Mutating a minibinder against an SMI1-KNR4 protein

The target was the SMI1-KNR4 cell-wall protein of Marininema mesophilum.

Target sequence: MMKWKKMSTPISDEAMAEVEKQLGVKLPQDFVEWTQQFEGPESDHVWVDVNDEAQDVEGFLGPKSIIYDANLFFEDGDKKYREFGIAVPFAVDSIASKYFLFYPKGSESPSGIYFKSSDVDNSAVFDENGIRSELFISNTFQGFLDQLYHYDPFED

Starting binder: MSEEEEEEYRERKYLHRVAAMYVRKKIKEKLGKDVSGRDNSEEYNRIAEVQARVVDMGITDLDEFAAKVLEILDE

Here is the predicted structure of the unmutated complex.
């Protein structure tokens, strides 16, 4: 069972509401409640499997960083992909890849949690039909947290 | 891409992530603080860009890799 590192000062309701306002989304209640209380796992070397490949989870973003990374998610050349919806990054790996909630165009609810590696363009995240299913991790934030595991790659 | 080439690619990607984890640990040790994405994603992303440049230099030793990343960050 994963243990969570509790914040000494919880994130305010106002800070979470600002994320929703700036990005034009409704954040899931389980995500809001967890994010306000916890900074991440107590242990290091946390992983999740994406398309049968282990990906590390180095850290979880606070509200300002969520907004910052959401605003950078689509580049100028991504016009066709912007029409599929809104990405809300909330966690990172060690090479600054993003774990994100994806909101299909016109939806105030996410369709799931997905992964984008930092070394690929959005053509590897989307195709002509929308977000690529092999990048799907979970329907819910709690489902994402439930898939996390510990593995220390430096202990032989 | 052949099955063998796919496996080599996946192994290289895994090693890149492990090297990056090691670098993050060394940065924390050197600075006496954690440079996490939690409060400053801009700095977090910039460190990842430096890591990617060092990968392109072909350095494979973890201590040498971390030393080079730290050198560039000090510039």
């Amino acid at each position: 069972m994963m243990k969570w590192k509790k914040m000494s000062t919880p994130i305010s309701d106002e800070a979470m509401a600002e994320v929703e306002k700036q990005l034009g989304v409704k954040l899931p209640q389980d995500f809001v409640e967890w994010t306000q209380q916890f900074e991440g796992p107590e242990s290091d070397h946390v992983w999740v499997d994406v398309n049968d490949e282990a990906q590390d989870v180095e850290g979880f973003l606070g509200p300002k960083s969520i907004i910052y990374d959401a605003n950078l998610f689509f580049e100028d050349g991504d016009k066709k992909y912007r029409e599929f919806g809104i990405a809300v990054p909330f966690a990172v790996d060690s090479i600054a890849s993003k774990y994100f909630l994806f909101y299909p165009k016109g939806s105030e609810s996410p369709s799931g949690i997905y992964f984008k590696s930092s070394d690929v363009d959005n053509s590897a995240v989307f195709d002509e039909n929308g977000i690529r299913s092999e990048l799907f991790i979970s329907n819910t934030f709690q489902g994402f947290l439930d898939q996390l595991y510990h593995y220390d790659p430096f202990e032989d | 891409m052949s099955e063998e080439e796919e496996e080599e690619y996946r192994e290289r990607k895994y090693l890149h992530r492990v090297a990056a984890m090691y670098v993050r640990k060394k940065i924390k040790e050197k600075l006496g603080k954690d440079v996490s994405g939690r409060d400053n994603s801009e700095e977090y992303n910039r460190i990842a860009e430096v890591q990617a440049r060092v990968v392109d230099m072909g350095i494979t030793d973890l201590d040498e890799f971390a030393a080079k990343v730290l050198e560039i960050l000090d510039e």

Every structure and binding outcome described here was predicted by computation, not measured.

The first mutant combined A20I, R38Q and D39E. In the binder, A20 in helix 1 had touched the target's S94, loop residue R38 had lain against target E39 and G62, and D39 had grazed target S65. With these mutations, predicted binding appeared diminished. I20 reached target I95, while Q38 kept the backbone hydrogen bonds but lost the packing. The shorter side chain at 38 may have mattered, though it was not tested alone.

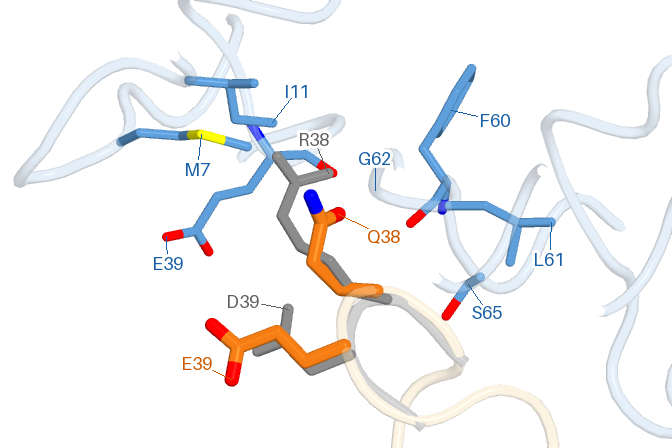
R38Q and D39E near target E39, G62 and S65, with old side chains gray, new ones orange and target residues blue. Each close-up shows one of several predicted models, with close polar atoms joined by dashes; the discussion ignores those that don't recur across predictions.

Y44K replaced a helix 2 tyrosine that rested on the target's E58, V92 and A96 and hydrogen-bonded to the D93 backbone. Its computed effect was to reduce binding. K44 formed only a salt bridge with target E58, probably a poor exchange for a ring covering a partly nonpolar patch.

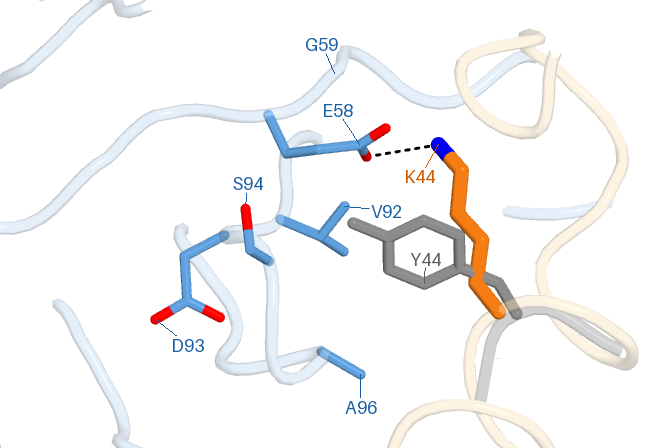
Y44K with target E58, V92, D93 and A96.

N45E altered a helix 2 asparagine that hydrogen-bonded to the target's D69 and K98. The prediction was a regression from the best design so far. E45 paired with K98 but brought a negative charge close to D69, and that repulsion likely outweighed the salt bridge.

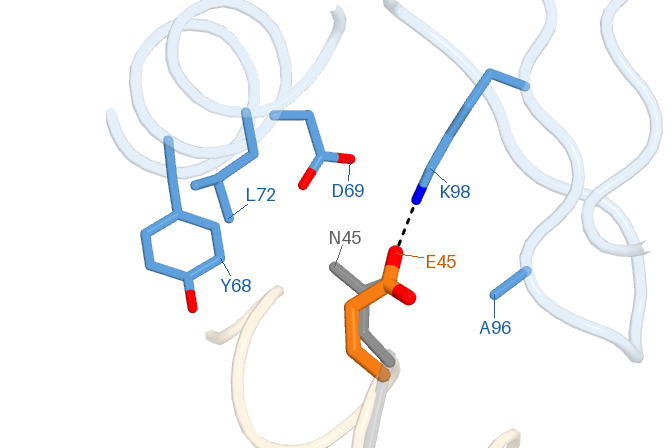
N45E with target D69 and K98.

E42P changed a glutamate early in helix 2 that leaned on the target's Y68. With proline there, modelled binding appeared weaker. P42 made no steady contact, and the preceding loop's contacts shifted, suggesting that the rigid residue had disturbed the local backbone.

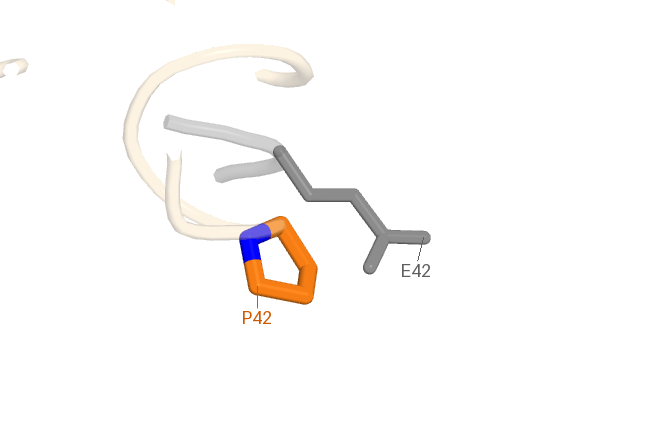
E42P, with the old binder laid onto the new pose.

K13R exchanged a helix 1 lysine that formed a salt bridge with the target's D119. This mutant was predicted to improve binding and became the best design so far. R13 paired with target E53 instead. Arginine's longer reach and broader charged group may suit these acidic surroundings.

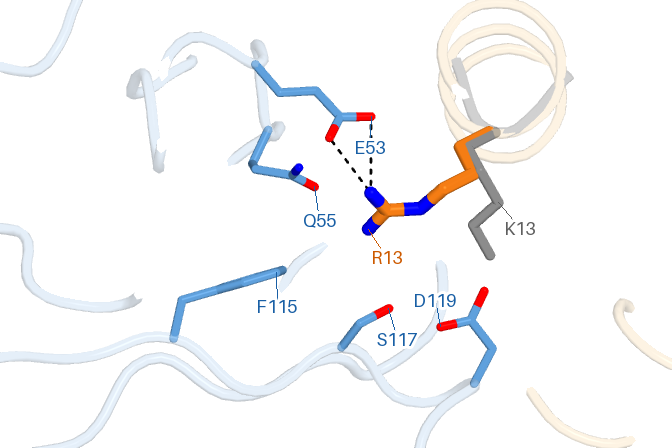
K13R with target E53 and D119.

S41M replaced a helix 2 serine that hydrogen-bonded to the target's S65 and D69. The computed result was essentially no change, and the mutation was not kept. M41 spread across target L61, S65, Y68, D69 and V92, so added packing perhaps just offset the lost hydrogen bonds.

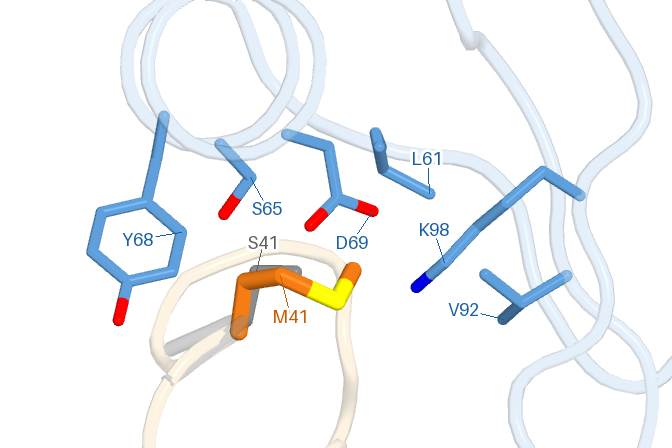
S41M with target L61, S65, Y68, D69 and V92.

R17K, A20S and R46K came together. In helix 1, R17 had engaged the target's Q55, D93, S94, I95 and S117, and A20 had touched S94; binder R46 in helix 2 had no steady partner. Predicted binding appeared enhanced, and all three were carried forward. K17 gave up S117 but bridged both D56 and D93 of the target, while S20 still touched S94 and K46 stayed free. Binder Y9 also gained a hydrogen bond to target D119. Lysine's fit between the aspartates is a plausible but unproven explanation.

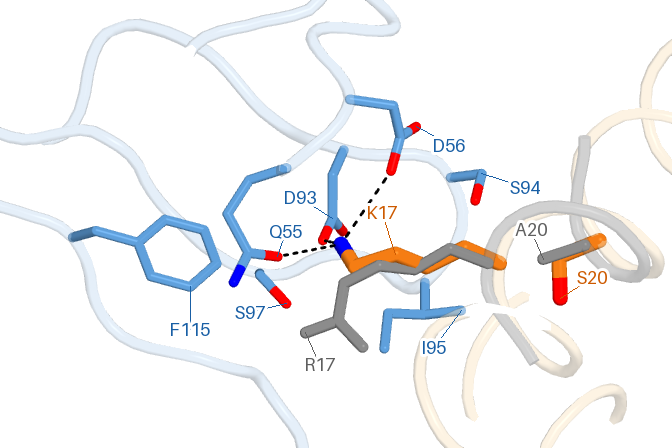
R17K and A20S with target Q55, D56, D93 and S94.

The next mutant carried N40L, E42N and A48V. The backbone of loop residue N40 had bonded to the target's S65, E42 had touched target Y68, and A48 in helix 2 had met target I95 and A96. The modelled effect was to reduce binding. L40 traded its hydrogen bond for packing on target L61, S65 and D69, N42 lost Y68, and V48 found no new partners. As with E42P, losing Y68 and shifting the loop may have been costly.

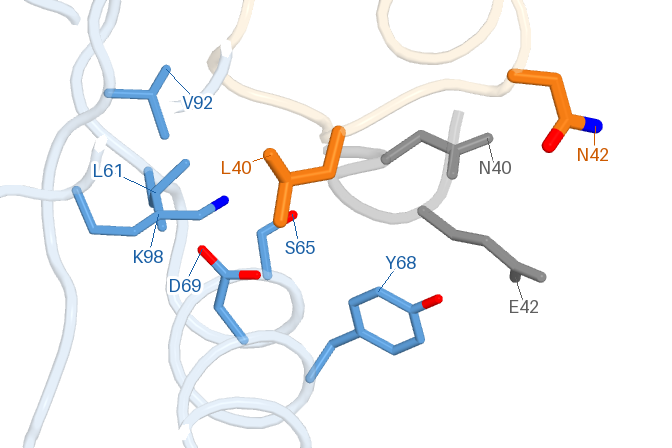
N40L and E42N with target L61, S65, Y68 and D69.

S41M returned alongside N45Y and A52R, all in helix 2. S41 had bonded to the target's S65 and D69, N45 to D69 and K98, and A52 to nothing. The prediction was an improvement, making this the best design so far. M41 covered target L61, S65, Y68 and D69. Y45 preserved the hydrogen bonds to D69 and K98 without adding charge, and its ring met target Y68 and A96. R52 formed a salt bridge with target D119, and binder R13 moved from target E53 to D93, I95 and S97. Since S41M alone had been neutral, the gain probably needed at least one of its companions.

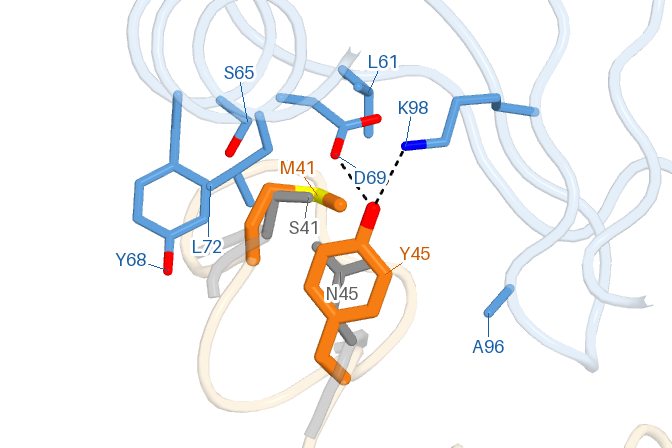
S41M and N45Y with target L61, Y68, D69, A96 and K98.

K17R, N40Y and M41S followed. K17 had bridged the target's D56 and D93, N40 now only brushed target S65, and M41 had covered the patch around target Y68. In their presence, computed binding appeared greatly diminished. R17 lost the D56 salt bridge and S41 had no steady contact, although Y40 reached Y68. Weakening both helices' attachments at once may explain the size of the drop.

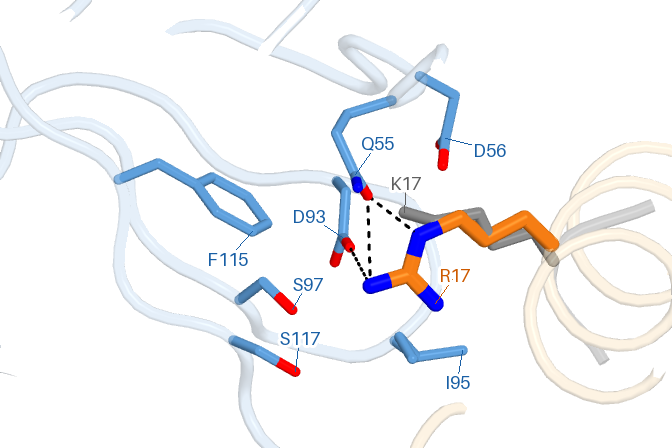
K17R with target Q55, D56 and D93.

Q51A removed a helix 2 glutamine that hydrogen-bonded to the backbone of the target's S94. It did essentially nothing to predicted binding and was not adopted. A51 made no steady contact, which suggests that the bond had contributed little.

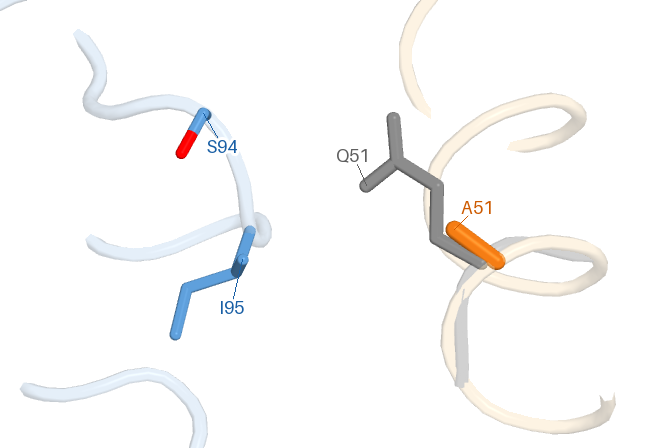
Q51A with target S94 and I95.

H16Y, R24Y and R38Y introduced tyrosines together. In helix 1, H16 had touched the target's I95, and R24 had met target E58 and bonded to the S94 backbone; R38 had bonded to the target's F60 backbone. The modelled outcome was a regression. Y16 kept I95, but Y24 lost S94, and Y38 lost the F60 bond while gaining target L61. The rings seemingly could not replace the arginines' hydrogen bonds, though binder R13 also lost its hold on target D93.

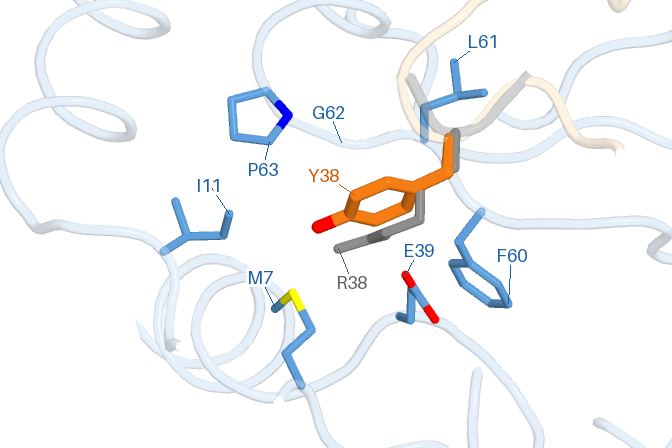
R38Y with target E39, F60, L61 and G62.

R24L, K25T and G37D were combined next. R24 had bonded to the target's S94 backbone, K25 in helix 1 had paired with target D44, and loop residue G37 had bonded to target S65. Predicted binding appeared far weaker. L24 retained packing alone, T25 lost the salt bridge, and D37 scarcely reached S65. Removing positive charges and adding a negative one likely suited this acidic surface badly, and the loop may also have needed glycine's flexibility.

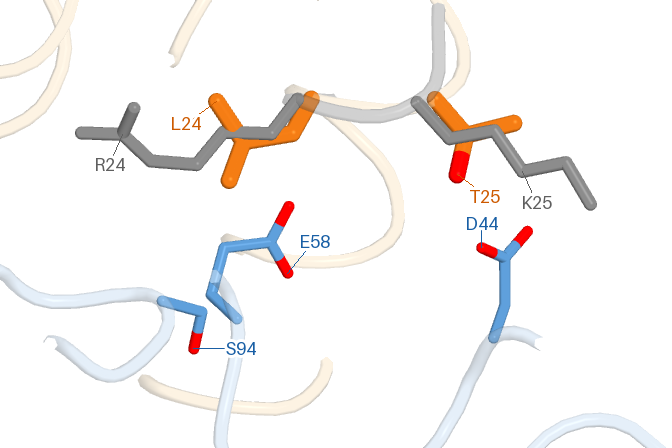
R24L and K25T with target D44, E58 and S94.

H16L replaced the histidine lying against the target's I95. The mutant was computed to reduce binding. L16 still touched I95, so its own contacts do not explain the result, although nearby binder R13 let go of target D93, I95 and S97.

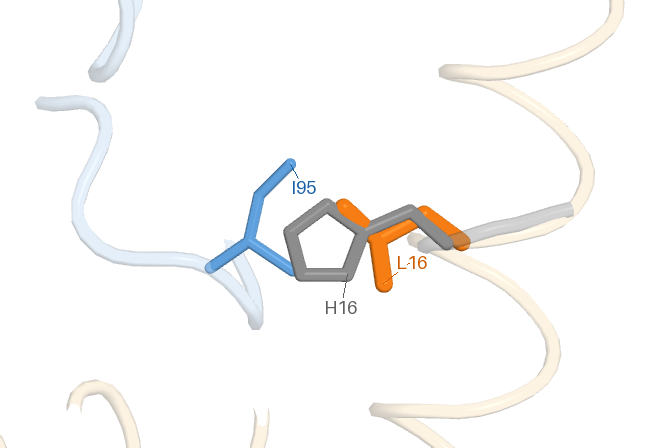
H16L with target I95.

Another mutant joined R24N, Q51M and R52A. R24 and Q51 had both bonded to the target's S94 backbone, and R52 had paired with target D119. The prediction was a step back from the best design so far. N24 hardly reached the target, and M51 and A52 made no steady contact. Because Q51A had been tolerated, the lost arginines are the likelier cause.

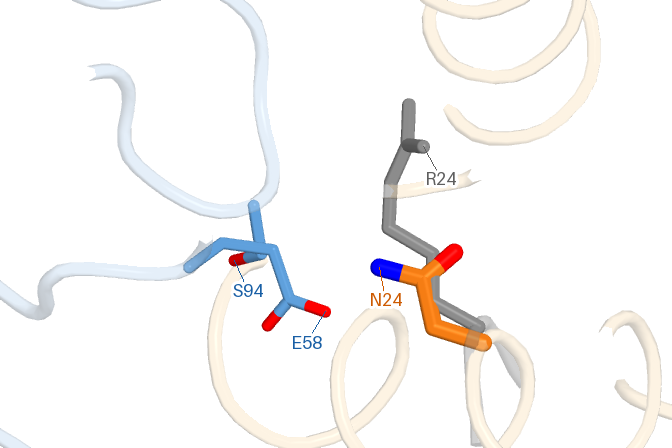
R24N with target E58 and S94.

R13K, M41A and Y45N were tested together. R13 had engaged the target's Q55, D93, I95, S97, S117 and D119, while M41 and Y45 had both rested against target Y68. With these mutations, modelled binding appeared diminished. K13 lost Q55, D93 and S97, A41 covered less surface, and N45 kept its hydrogen bonds without the ring's packing. Each loss could have contributed.

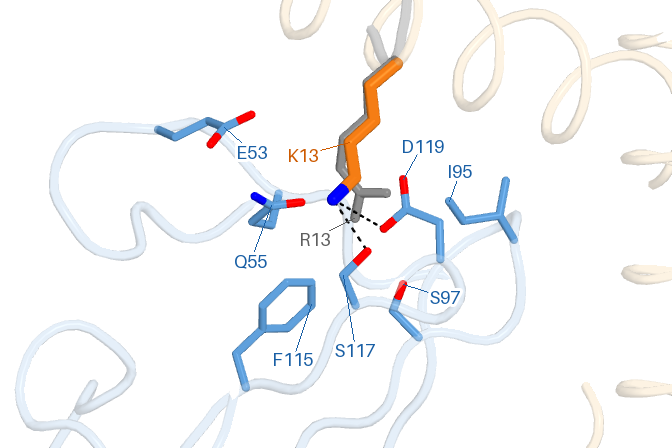
R13K with target Q55, I95, S97, S117 and D119.

The overall best design carried K13R, R17K, A20S, S41M, N45Y, R46K and A52R. It was predicted to bind far better than the start, with a confidently modelled interface.

Final binder: MSEEEEEEYRERRYLHKVASMYVRKKIKEKLGKDVSGRDNMEEYYKIAEVQRRVVDMGITDLDEFAAKVLEILDE

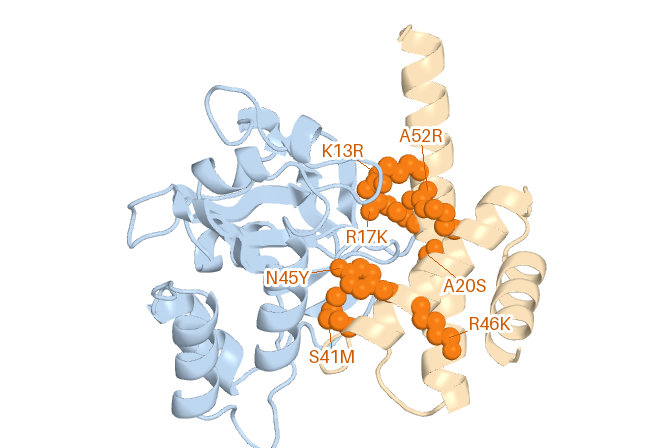
The final complex, with the target pale blue, the binder pale orange and side chains that differ from the start as orange spheres.

The predictions favor a binder that offers positive charges to this target's acidic residues: R13 for D93 and D119, K17 for D56 and D93, K25 for D44, and R52 for D119. Of these, only arginine at 13 was tested alone. They also favor keeping binder R24 and R38, which hydrogen-bond to the target's backbone, along with G37 in the loop and H16 beside target I95.

In helix 2, the favored side chains are broad and uncharged: Y44 over target V92 and A96, and M41 with Y45 around target Y68, where binder E42 also rests. Position 45 appears to need a neutral group that can hydrogen-bond to both target D69 and K98, whereas position 51 tolerates alanine. Binder Y14, V18, M21 and Y22 cover the target's W47, P153 and F154, but were never varied. The predictions argue against a negative charge next to target D69, lysine at 44, proline at 42, and stripping basic residues from the binding face.